# Substitutions in an antibody Fv against an Actinomycetota acyltransferase

The target was 1-acyl-sn-glycerol-3-phosphate acyltransferase from an Actinomycetota bacterium, possibly a single domain of it: MADKPKPGIGRVALQSGAVVVPVAIYGSQKVRNWKKLQAPKVRVSFGEPLRYEIVADPTREQQQAVADEIFAEIKALYAELEASAKS

The starting Fv was: VH: QVHLVQSGAEVKEPGSSVTVSCKASGGILAFFRISWVRQAPGQGLEWMGGIIQVRGTATSAQRFQGRVTFTADESTTTVYMDLSSLRSDDTAVYYCAREVRMRADPTKPSVSYVFDSWGQGTLVTVSS VL: EIVMTQSPATLSLSSGERATLSCRASRSVSTNLAWYQQKPGQAPRLLIYDASRRATGFSARFAGSGSGTEFTLTISSLQSEDSAIYYCQQDYDKDAFTFGQGTKVEIK

Predicted starting complex, target first:
């Protein structure tokens, strides 16, 4: 349950038919050191744009399936960024 | 919907190079693979490859490797196709097209890669 | 390379008739098959994706079917605006998209 995203993004994607671009951001949680004028090293990665056929009244299962897919893609992007940052 | 506008027709000598531009009206191209598809007079369609600007990746179809280069500008609204060592059989209309990953049923694994927007085409004529 | 073969090359029919266009893949492409309509002087337009899903803006007269290696596009009642060349395209290999050579549909 805690590892499942909420279905709301899935409802929006299915009702709108809009293109969804998954995005991962790594390093935004790091503390800035203003005494040395250092900026945090933030890395961004973009996933392949994804579009769903429009469903005006999507079922909860459909909404959850879309939300799960988008979340899984973001997690994969984040893992890639994390690995590259630690190498 | 994005509208793709291409640069104008060109007449080229054999052995030269051509650059065709593709510019978005009402959208950003940088997130999508922008593919190039050509059509020789009276012939079918041939995929050449494309570029995803934000991922820094370009793919060329095998028969064009070494001759075609795909680039993008910083504005995120324009991509370019450069074709070198032109021959008379490169005479064709060159289309840019936006590739979208489409899922018809989110509960099933099937996904399609479709060209949902096309430029108007650019005629490149290579003199014989 | 996956070779896409279309038949017939030209289909001449009267208005109101049923058109049947065939597309064969040299090996299985699952349901990764799209159809495009191209009118003279225009860019291709996406008509069908995932073998059978109709794109927005096309009449229910257009229907796609098939999977694996054999696919069909049917136009149930031809109208004058349906005169065009129709191309099938496999998207099973997204790094080597290939198209059929096209079927020209014309009204007598």
């Amino acid at each position: 349950m805690a590892d499942k995203p909420k279905p709301g993004i899935g409802r929006v994607a299915l009702q709108s038919g809009a293109v969804v671009v998954p995005v991962a951001i790594y390093g935004s949680q790091k503390v800035r050191n203003w005494k040395k004028l250092q900026a945090p090293k933030v890395r961004v990665s973009f996933g392949e744009p994804l579009r769903y056929e429009i469903v005006a009244d999507p079922t909860r299962e459909q909404q959850q399936a879309v939300a799960d897919e988008i979340f899984a893609e973001i997690k994969a992007l984040y893992a890639e960024l994390e690995a590259s940052a630690k190498s | 919907q994005v509208h793709l506008v291409q640069s104008g027709a060109e007449v080229k000598e054999p052995g030269s190079s051509v650059t065709v531009s593709c510019k978005a009206s009402g959208g950003i191209l940088a997130f999508f693979r922008i593919s190039w598809v050509r059509q020789a007079p009276g012939q079918g369609l041939e995929w050449m490859g494309g570029i995803i600007q934000v991922r820094g990746t370009a793919t060329s179809a095998q028969r064009f490797q070494g001759r075609v280069t795909f680039t993008a500008d910083e504005s995120t609204t324009t991509v370019y196709m450069d074709l070198s060592s032109l021959r008379s059989d490169d005479t064709a209309v060159y289309y840019c097209a936006r590739e979208v990953r489409m899922r018809a049923d989110p509960t099933k694994p099937s996904v399609s890669y479709v060209f949902d927007s096309w430029g108007q085409g650019t005629l490149v004529t290579v003199s014989s | 390379e996956i070779v896409m073969t279309q038949s017939p090359a030209t289909l001449s029919l009267s208005s109101g008739e049923r058109a049947t266009l065939s597309c064969r893949a040299s090996r299985s492409v699952s349901t990764n098959l799209a159809w495009y309509q191209q009118k003279p002087g225009q860019a291709p337009r996406l008509l069908i994706y995932d073998a059978s899903r109709r794109a927005t803006g096309f009449s229910a007269r257009f229907a796609g079917s098939g999977s694996g290696t054999e696919f069909t596009l049917t136009i149930s009642s031809l109208q004058s605006e349906d005169s065009a060349i129709y191309y099938c395209q496999q998207d099973y290999d997204k790094d080597a998209f290939t198209f059929g050579q096209g079927t020209k549909v014309e009204i007598k």

The site centred on target residues Ser45 to Glu53, a stretch of strand and loop, with helices alongside carrying Gln62, Glu69, Glu73 and Glu80. Antibody residues are marked heavy or light and numbered sequentially along each chain; unmarked residues are the target's.

Every structure was predicted, and every effect below reflects a computed assessment of the interface, not a measurement. Each mutant was compared with the template, meaning the best design up to that point.

## Heavy M102I

This mutant ranked about the same, so the template stayed. Heavy Met102, in CDR-H3, had rested against Arg51 and Tyr52, whereas isoleucine only grazed Leu50, Arg51 and Glu53. That packing apparently mattered little.

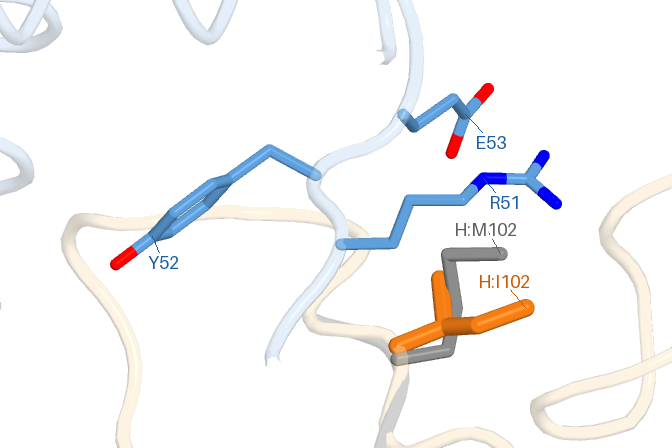
Heavy M102I near target Arg51, Tyr52 and Glu53, with the old side chain gray, the new one orange and the target blue. In every panel, a dashed line is a polar contact in that particular model; the text goes by what most predictions agree on, which may be fewer bonds.

## Heavy V54W/R103D

The pair ranked worse and was dropped. Heavy Trp54, in CDR-H2, added Ser45 to valine's contact with Phe46. Heavy Arg103, in CDR-H3, had formed a salt bridge with Glu69; aspartate put a negative charge there instead and lost the backbone hydrogen bond to Glu53. Repulsion was a plausible cause.

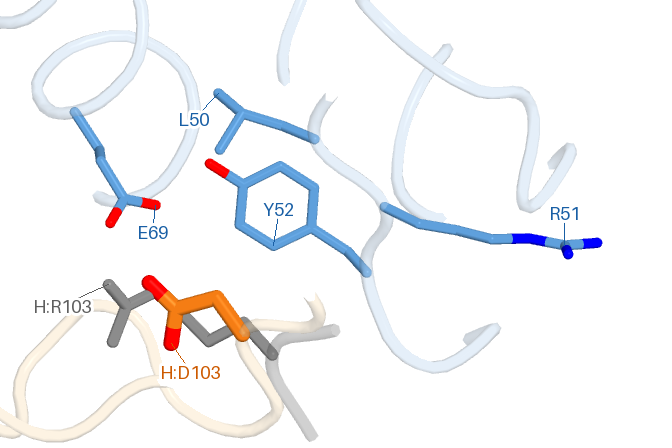
Heavy R103D with target Leu50, Arg51, Tyr52 and Glu69.

## Heavy F31V/R103K

This mutant ranked better and became the template. Heavy Val31, in CDR-H1, kept phenylalanine's contacts with Val21 and Phe46 and added Pro49. Heavy Lys103 preserved the Glu69 salt bridge and the backbone bonds to Arg51 and Glu53 while also reaching Leu50. Either gain in packing could have helped.

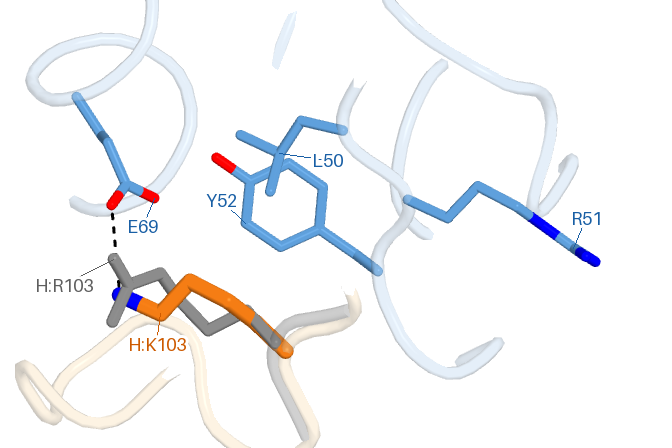
Heavy R103K with target Leu50, Arg51, Tyr52 and Glu69.

## Heavy V54R/R101M/M102K, light R53N

These substitutions ranked far worse and were discarded. The prediction gave no reliable binding geometry, so only the old contacts offered clues. Heavy Arg101 had paired with Glu48 and Glu73, and light Arg53 with Glu53; neutral replacements could not form those salt bridges. Heavy Lys102 also put a positive charge where methionine had touched Arg51.

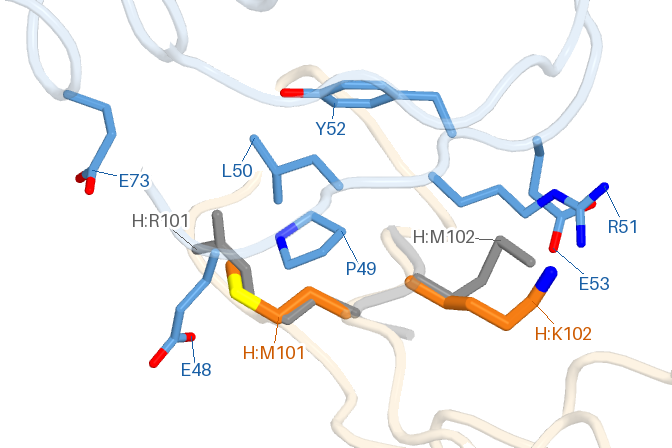
Heavy R101M/M102K with target Glu48 through Glu53 and Glu73.

## Heavy M102I on the F31V/R103K template

The ranking was essentially unchanged, and methionine stayed. Both side chains lay against Arg51. Heavy Pro106 and heavy Thr107 gained contacts with Leu14 and Gln62, respectively, while Arg51 lost heavy Val100 and its salt bridge to heavy Asp116, perhaps an even trade.

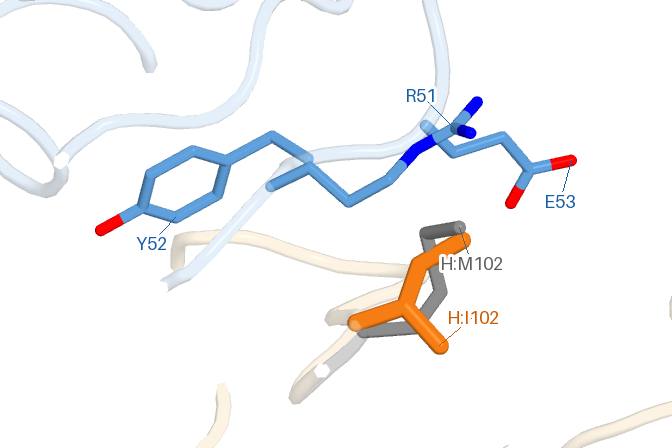
Heavy M102I with target Arg51, Tyr52 and Glu53.

## Heavy V54K/R98Y/K103V, light R53S

Ranking worse, this mutant was set aside. Heavy Lys54 still touched Phe46, and heavy position 98 had little target contact as either residue. Heavy Val103 kept the backbone bonds but lost Leu50 and Glu69, while light Ser53 offered Glu53 only a hydrogen bond. The lost salt bridges were the likeliest explanation.

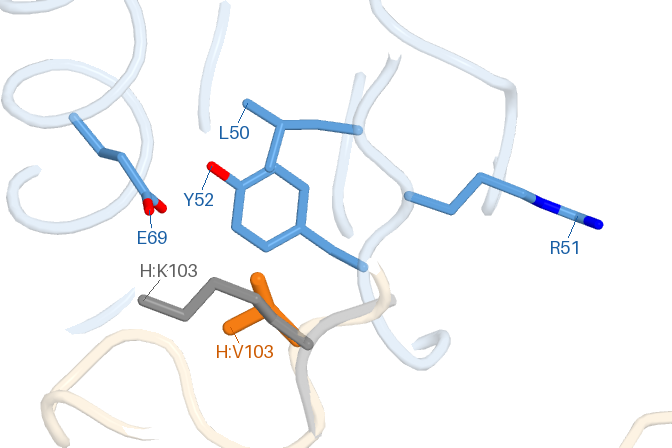
Heavy K103V with target Leu50, Arg51, Tyr52 and Glu69.

## Heavy F32Y/V100Q/M102I/D105N

The combination ranked better and was carried forward whole. Heavy Gln100 exchanged valine's packing against Leu50 and Arg51 for a hydrogen bond to the Pro49 backbone. Heavy Tyr32 kept Pro49 but left Val19, and heavy Ile102 made only glancing contacts. Heavy position 105 had no stable contact before or after, though asparagine removed a negative charge facing an acidic target. Elsewhere, heavy Arg55 gained a salt bridge to Glu80. No single substitution could be credited.

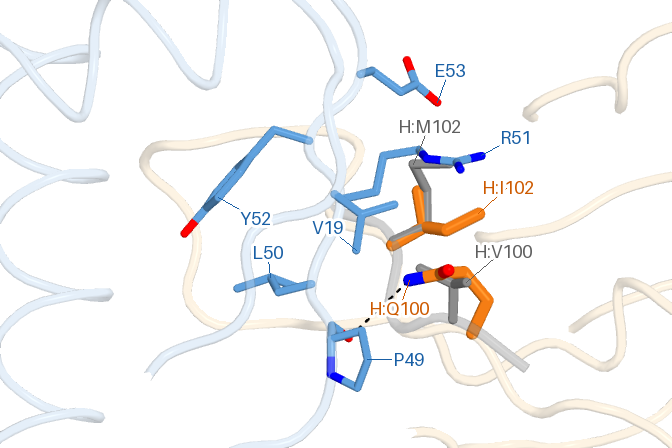
Heavy V100Q/M102I with target Val19 and Pro49 through Glu53.

## Heavy R55K/E99D/Q100D/R101Y

This set ranked worse and was not kept. Heavy Lys55 held the Phe46 backbone bond but lost Glu80. Heavy Asp99 no longer sat close to Glu48, and heavy Asp100 lost the Pro49 bond. Heavy Tyr101 packed along Glu48 to Leu50 without arginine's salt bridges to Glu48 and Glu73. Packing seemed a poor replacement for these polar contacts.

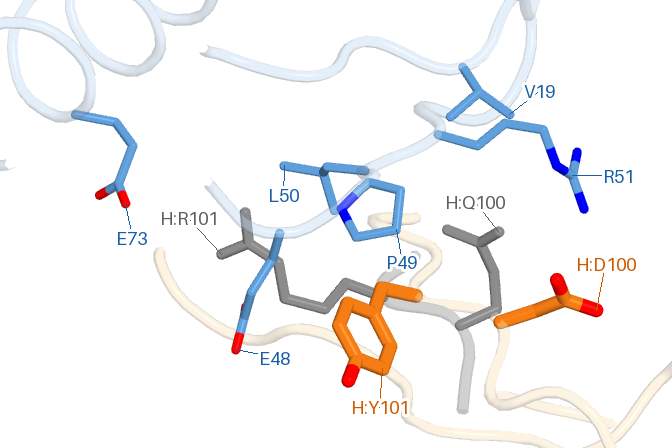
Heavy Q100D/R101Y with target Val19, Glu48 through Arg51 and Glu73.

## Heavy I52L/R101E

The ranking was far worse, and the template stood. Heavy Leu52 added Pro49 to isoleucine's Glu48 contact. Heavy Glu101 retained only Leu50 packing and the backbone bond to Arg51, and heavy CDR-H1 lost its contacts with Phe46 and Pro49. Reversing a charge that had served both Glu48 and Glu73 probably did most of the damage.

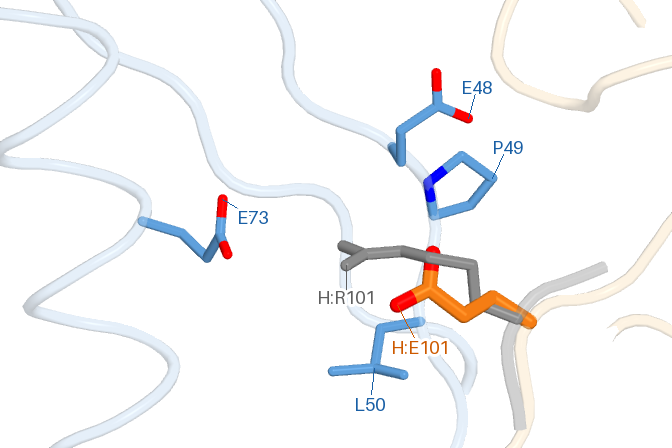
Heavy R101E with target Glu48, Pro49, Leu50 and Glu73.

## Heavy Y32D/R101Y/A104R, light Y49L

This mutant ranked far worse and was dropped, with no dependable docking to inspect. It removed heavy Arg101's charge and the ring of heavy Tyr32 that had lain on Pro49. It also altered heavy Ala104 and the framework residue light Tyr49, both of which had touched Glu53. Any of these could have contributed.

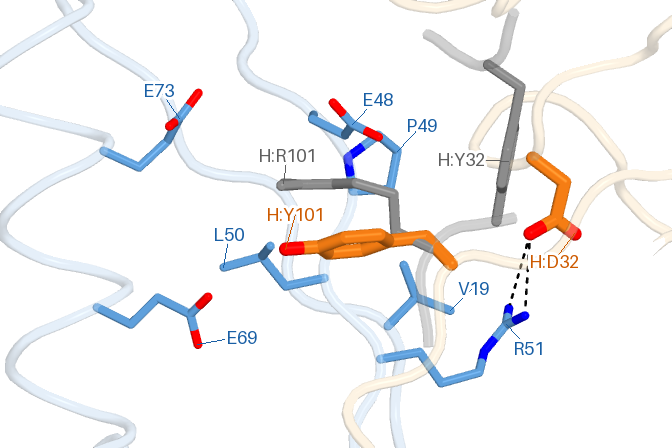
Heavy Y32D/R101Y with target Val19, Glu48 through Arg51, Glu69 and Glu73.

## Heavy E99Y/R101V/I102F, light R53K

These ranked far worse too and were rejected. The placement of the Fv was too uncertain to read new contacts. Light Lys53 conserved the charge that had faced Glu53, but heavy Val101 could not reproduce arginine's salt bridges, and the rings at heavy 99 and 102 may have crowded the loop.

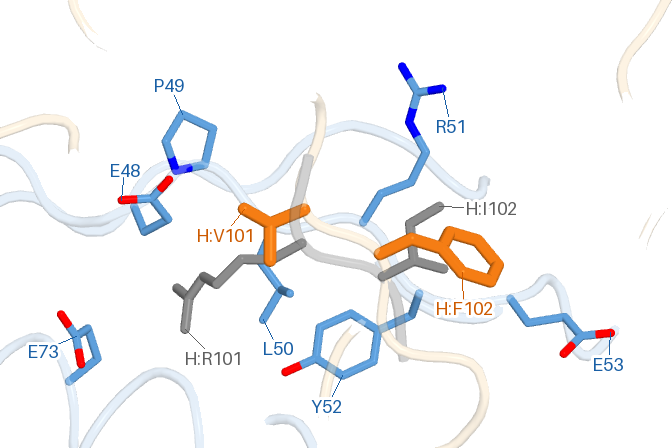
Heavy R101V/I102F with target Glu48 through Glu53 and Glu73.

## Heavy I52L/R101W/K103R/T107D

The template was retained, as this mutant ranked far worse. Heavy Arg103 kept the Glu69 salt bridge, making it an unlikely culprit. Heavy Trp101 lay on Glu48 and Pro49 but lost both salt bridges. Heavy Leu52 shifted from Glu48 to Pro49, and heavy CDR-H1 again lost Phe46 and Pro49. Heavy Asp107 only brushed Gln62, where threonine had packed against Glu61 and Gln62.

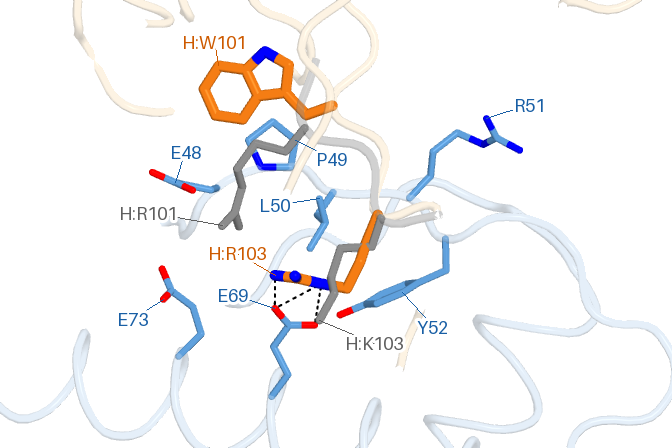
Heavy R101W/K103R with target Glu48 through Tyr52, Glu69 and Glu73.

## Heavy R55F, light Y49W

This pair ranked far worse and was discarded. Heavy Phe55 touched Phe46 but gave up arginine's hydrogen bond to that residue's backbone and the Glu80 salt bridge. Light Trp49 kept tyrosine's packing on Glu53 without its hydrogen bond. Both substitutions left only packing in place of polar contacts, which likely explained the drop.

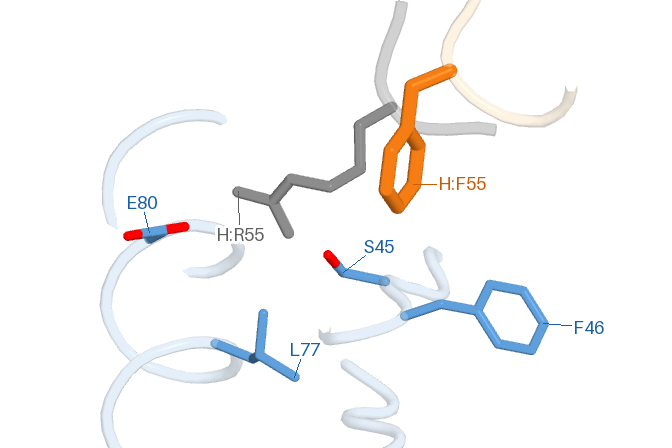
Heavy R55F with target Ser45, Phe46, Leu77 and Glu80.

## Heavy E99V

On its own, this substitution ranked better and entered the template. Heavy Glu99 had sat close to the like-charged Glu48, whereas valine made no lasting target contact. Glu48 switched its salt bridge from heavy Arg101 to heavy Arg33. The gain probably came from relieving repulsion and freeing heavy Arg33 to engage the target.

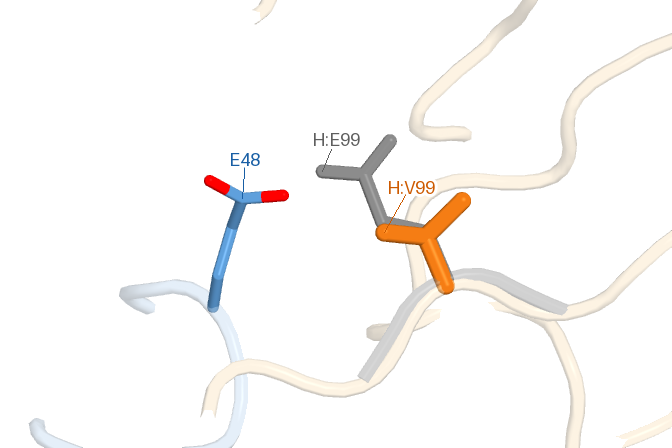
Heavy E99V with target Glu48.

## Heavy V31T/R33F/R55Y/P109M

The mutant ranked far worse and was not adopted. Heavy Phe33 lost Glu48, which paired with heavy Arg101 again. Heavy Tyr55 kept a hydrogen bond to the Phe46 backbone but lost Glu80, so that bond alone seemed insufficient. Heavy Thr31 moved from Phe46 and Pro49 to Val19, and heavy Met109 lost proline's marginal contact with Glu69.

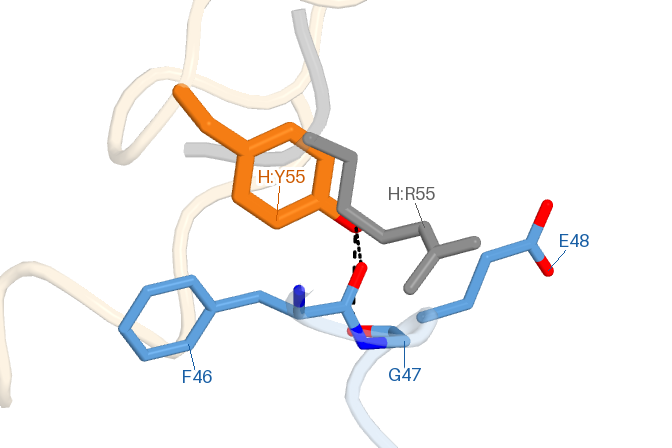
Heavy R55Y with target Phe46, Gly47 and Glu48, the old binder overlaid on the new pose.

## Heavy Y32F/R55F

These substitutions ranked far worse, leaving the template in place. Heavy Phe32 touched Pro49 just as tyrosine had. Heavy Phe55 spread over Phe46 to Glu48 but lost the backbone bond and Glu80, and heavy Gln100 lost its bond to Pro49. Removing heavy Arg55 was the likelier cause.

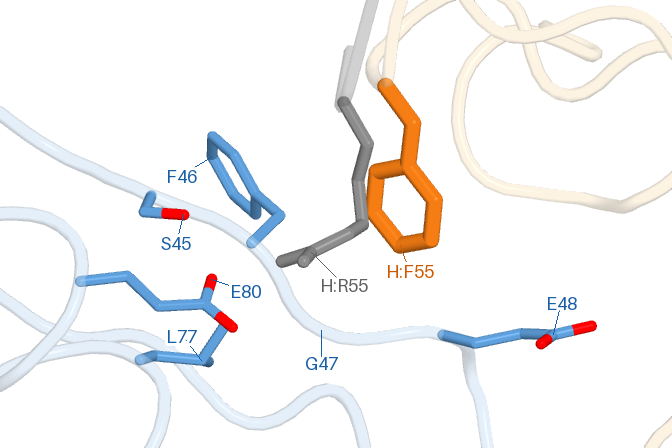
Heavy R55F with target Ser45 through Glu48, Leu77 and Glu80.

## The best design and what the target favors

The best design carried heavy F31V/F32Y/E99V/V100Q/M102I/R103K/D105N. It ranked far better than the start, with a confidently predicted interface: VH: QVHLVQSGAEVKEPGSSVTVSCKASGGILAVYRISWVRQAPGQGLEWMGGIIQVRGTATSAQRFQGRVTFTADESTTTVYMDLSSLRSDDTAVYYCARVQRIKANPTKPSVSYVFDSWGQGTLVTVSS VL: EIVMTQSPATLSLSSGERATLSCRASRSVSTNLAWYQQKPGQAPRLLIYDASRRATGFSARFAGSGSGTEFTLTISSLQSEDSAIYYCQQDYDKDAFTFGQGTKVEIK

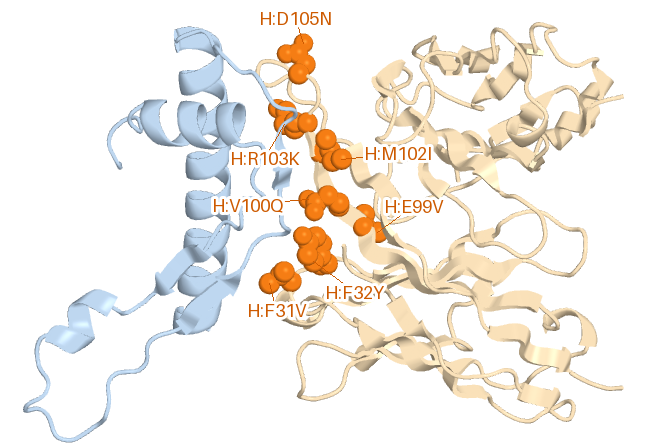
The final complex, with the target pale blue, the binder pale orange and side chains that differ from the start as orange spheres.

The predictions favored heavy CDR-H3 running along the target's strand, with backbone hydrogen bonds from heavy 101 and 103 to Arg51 and Glu53, surrounded by positive side chains matched to glutamates. Heavy Arg101 met Glu73, heavy Arg55 met Glu80, heavy Arg33 met Glu48 and light Arg53 met Glu53. At heavy 103, lysine or arginine could reach Glu69. Every mutant that replaced heavy Arg101 or heavy Arg55 ranked worse or far worse, although each carried other substitutions too.

Packing came from heavy Val31, Tyr32 and Val54 around Phe46 and Pro49, with hydrogen bonds from heavy Gln100 to the Pro49 backbone and from light Tyr49 to Glu53. Heavy 102 accepted methionine or isoleucine about equally.

The models disfavored trading the arginines for aromatic or aliphatic side chains, and placing acids near the target's glutamates. The clearest evidence was at heavy 99, where replacing a glutamate with neutral valine was enough to improve the predicted interface.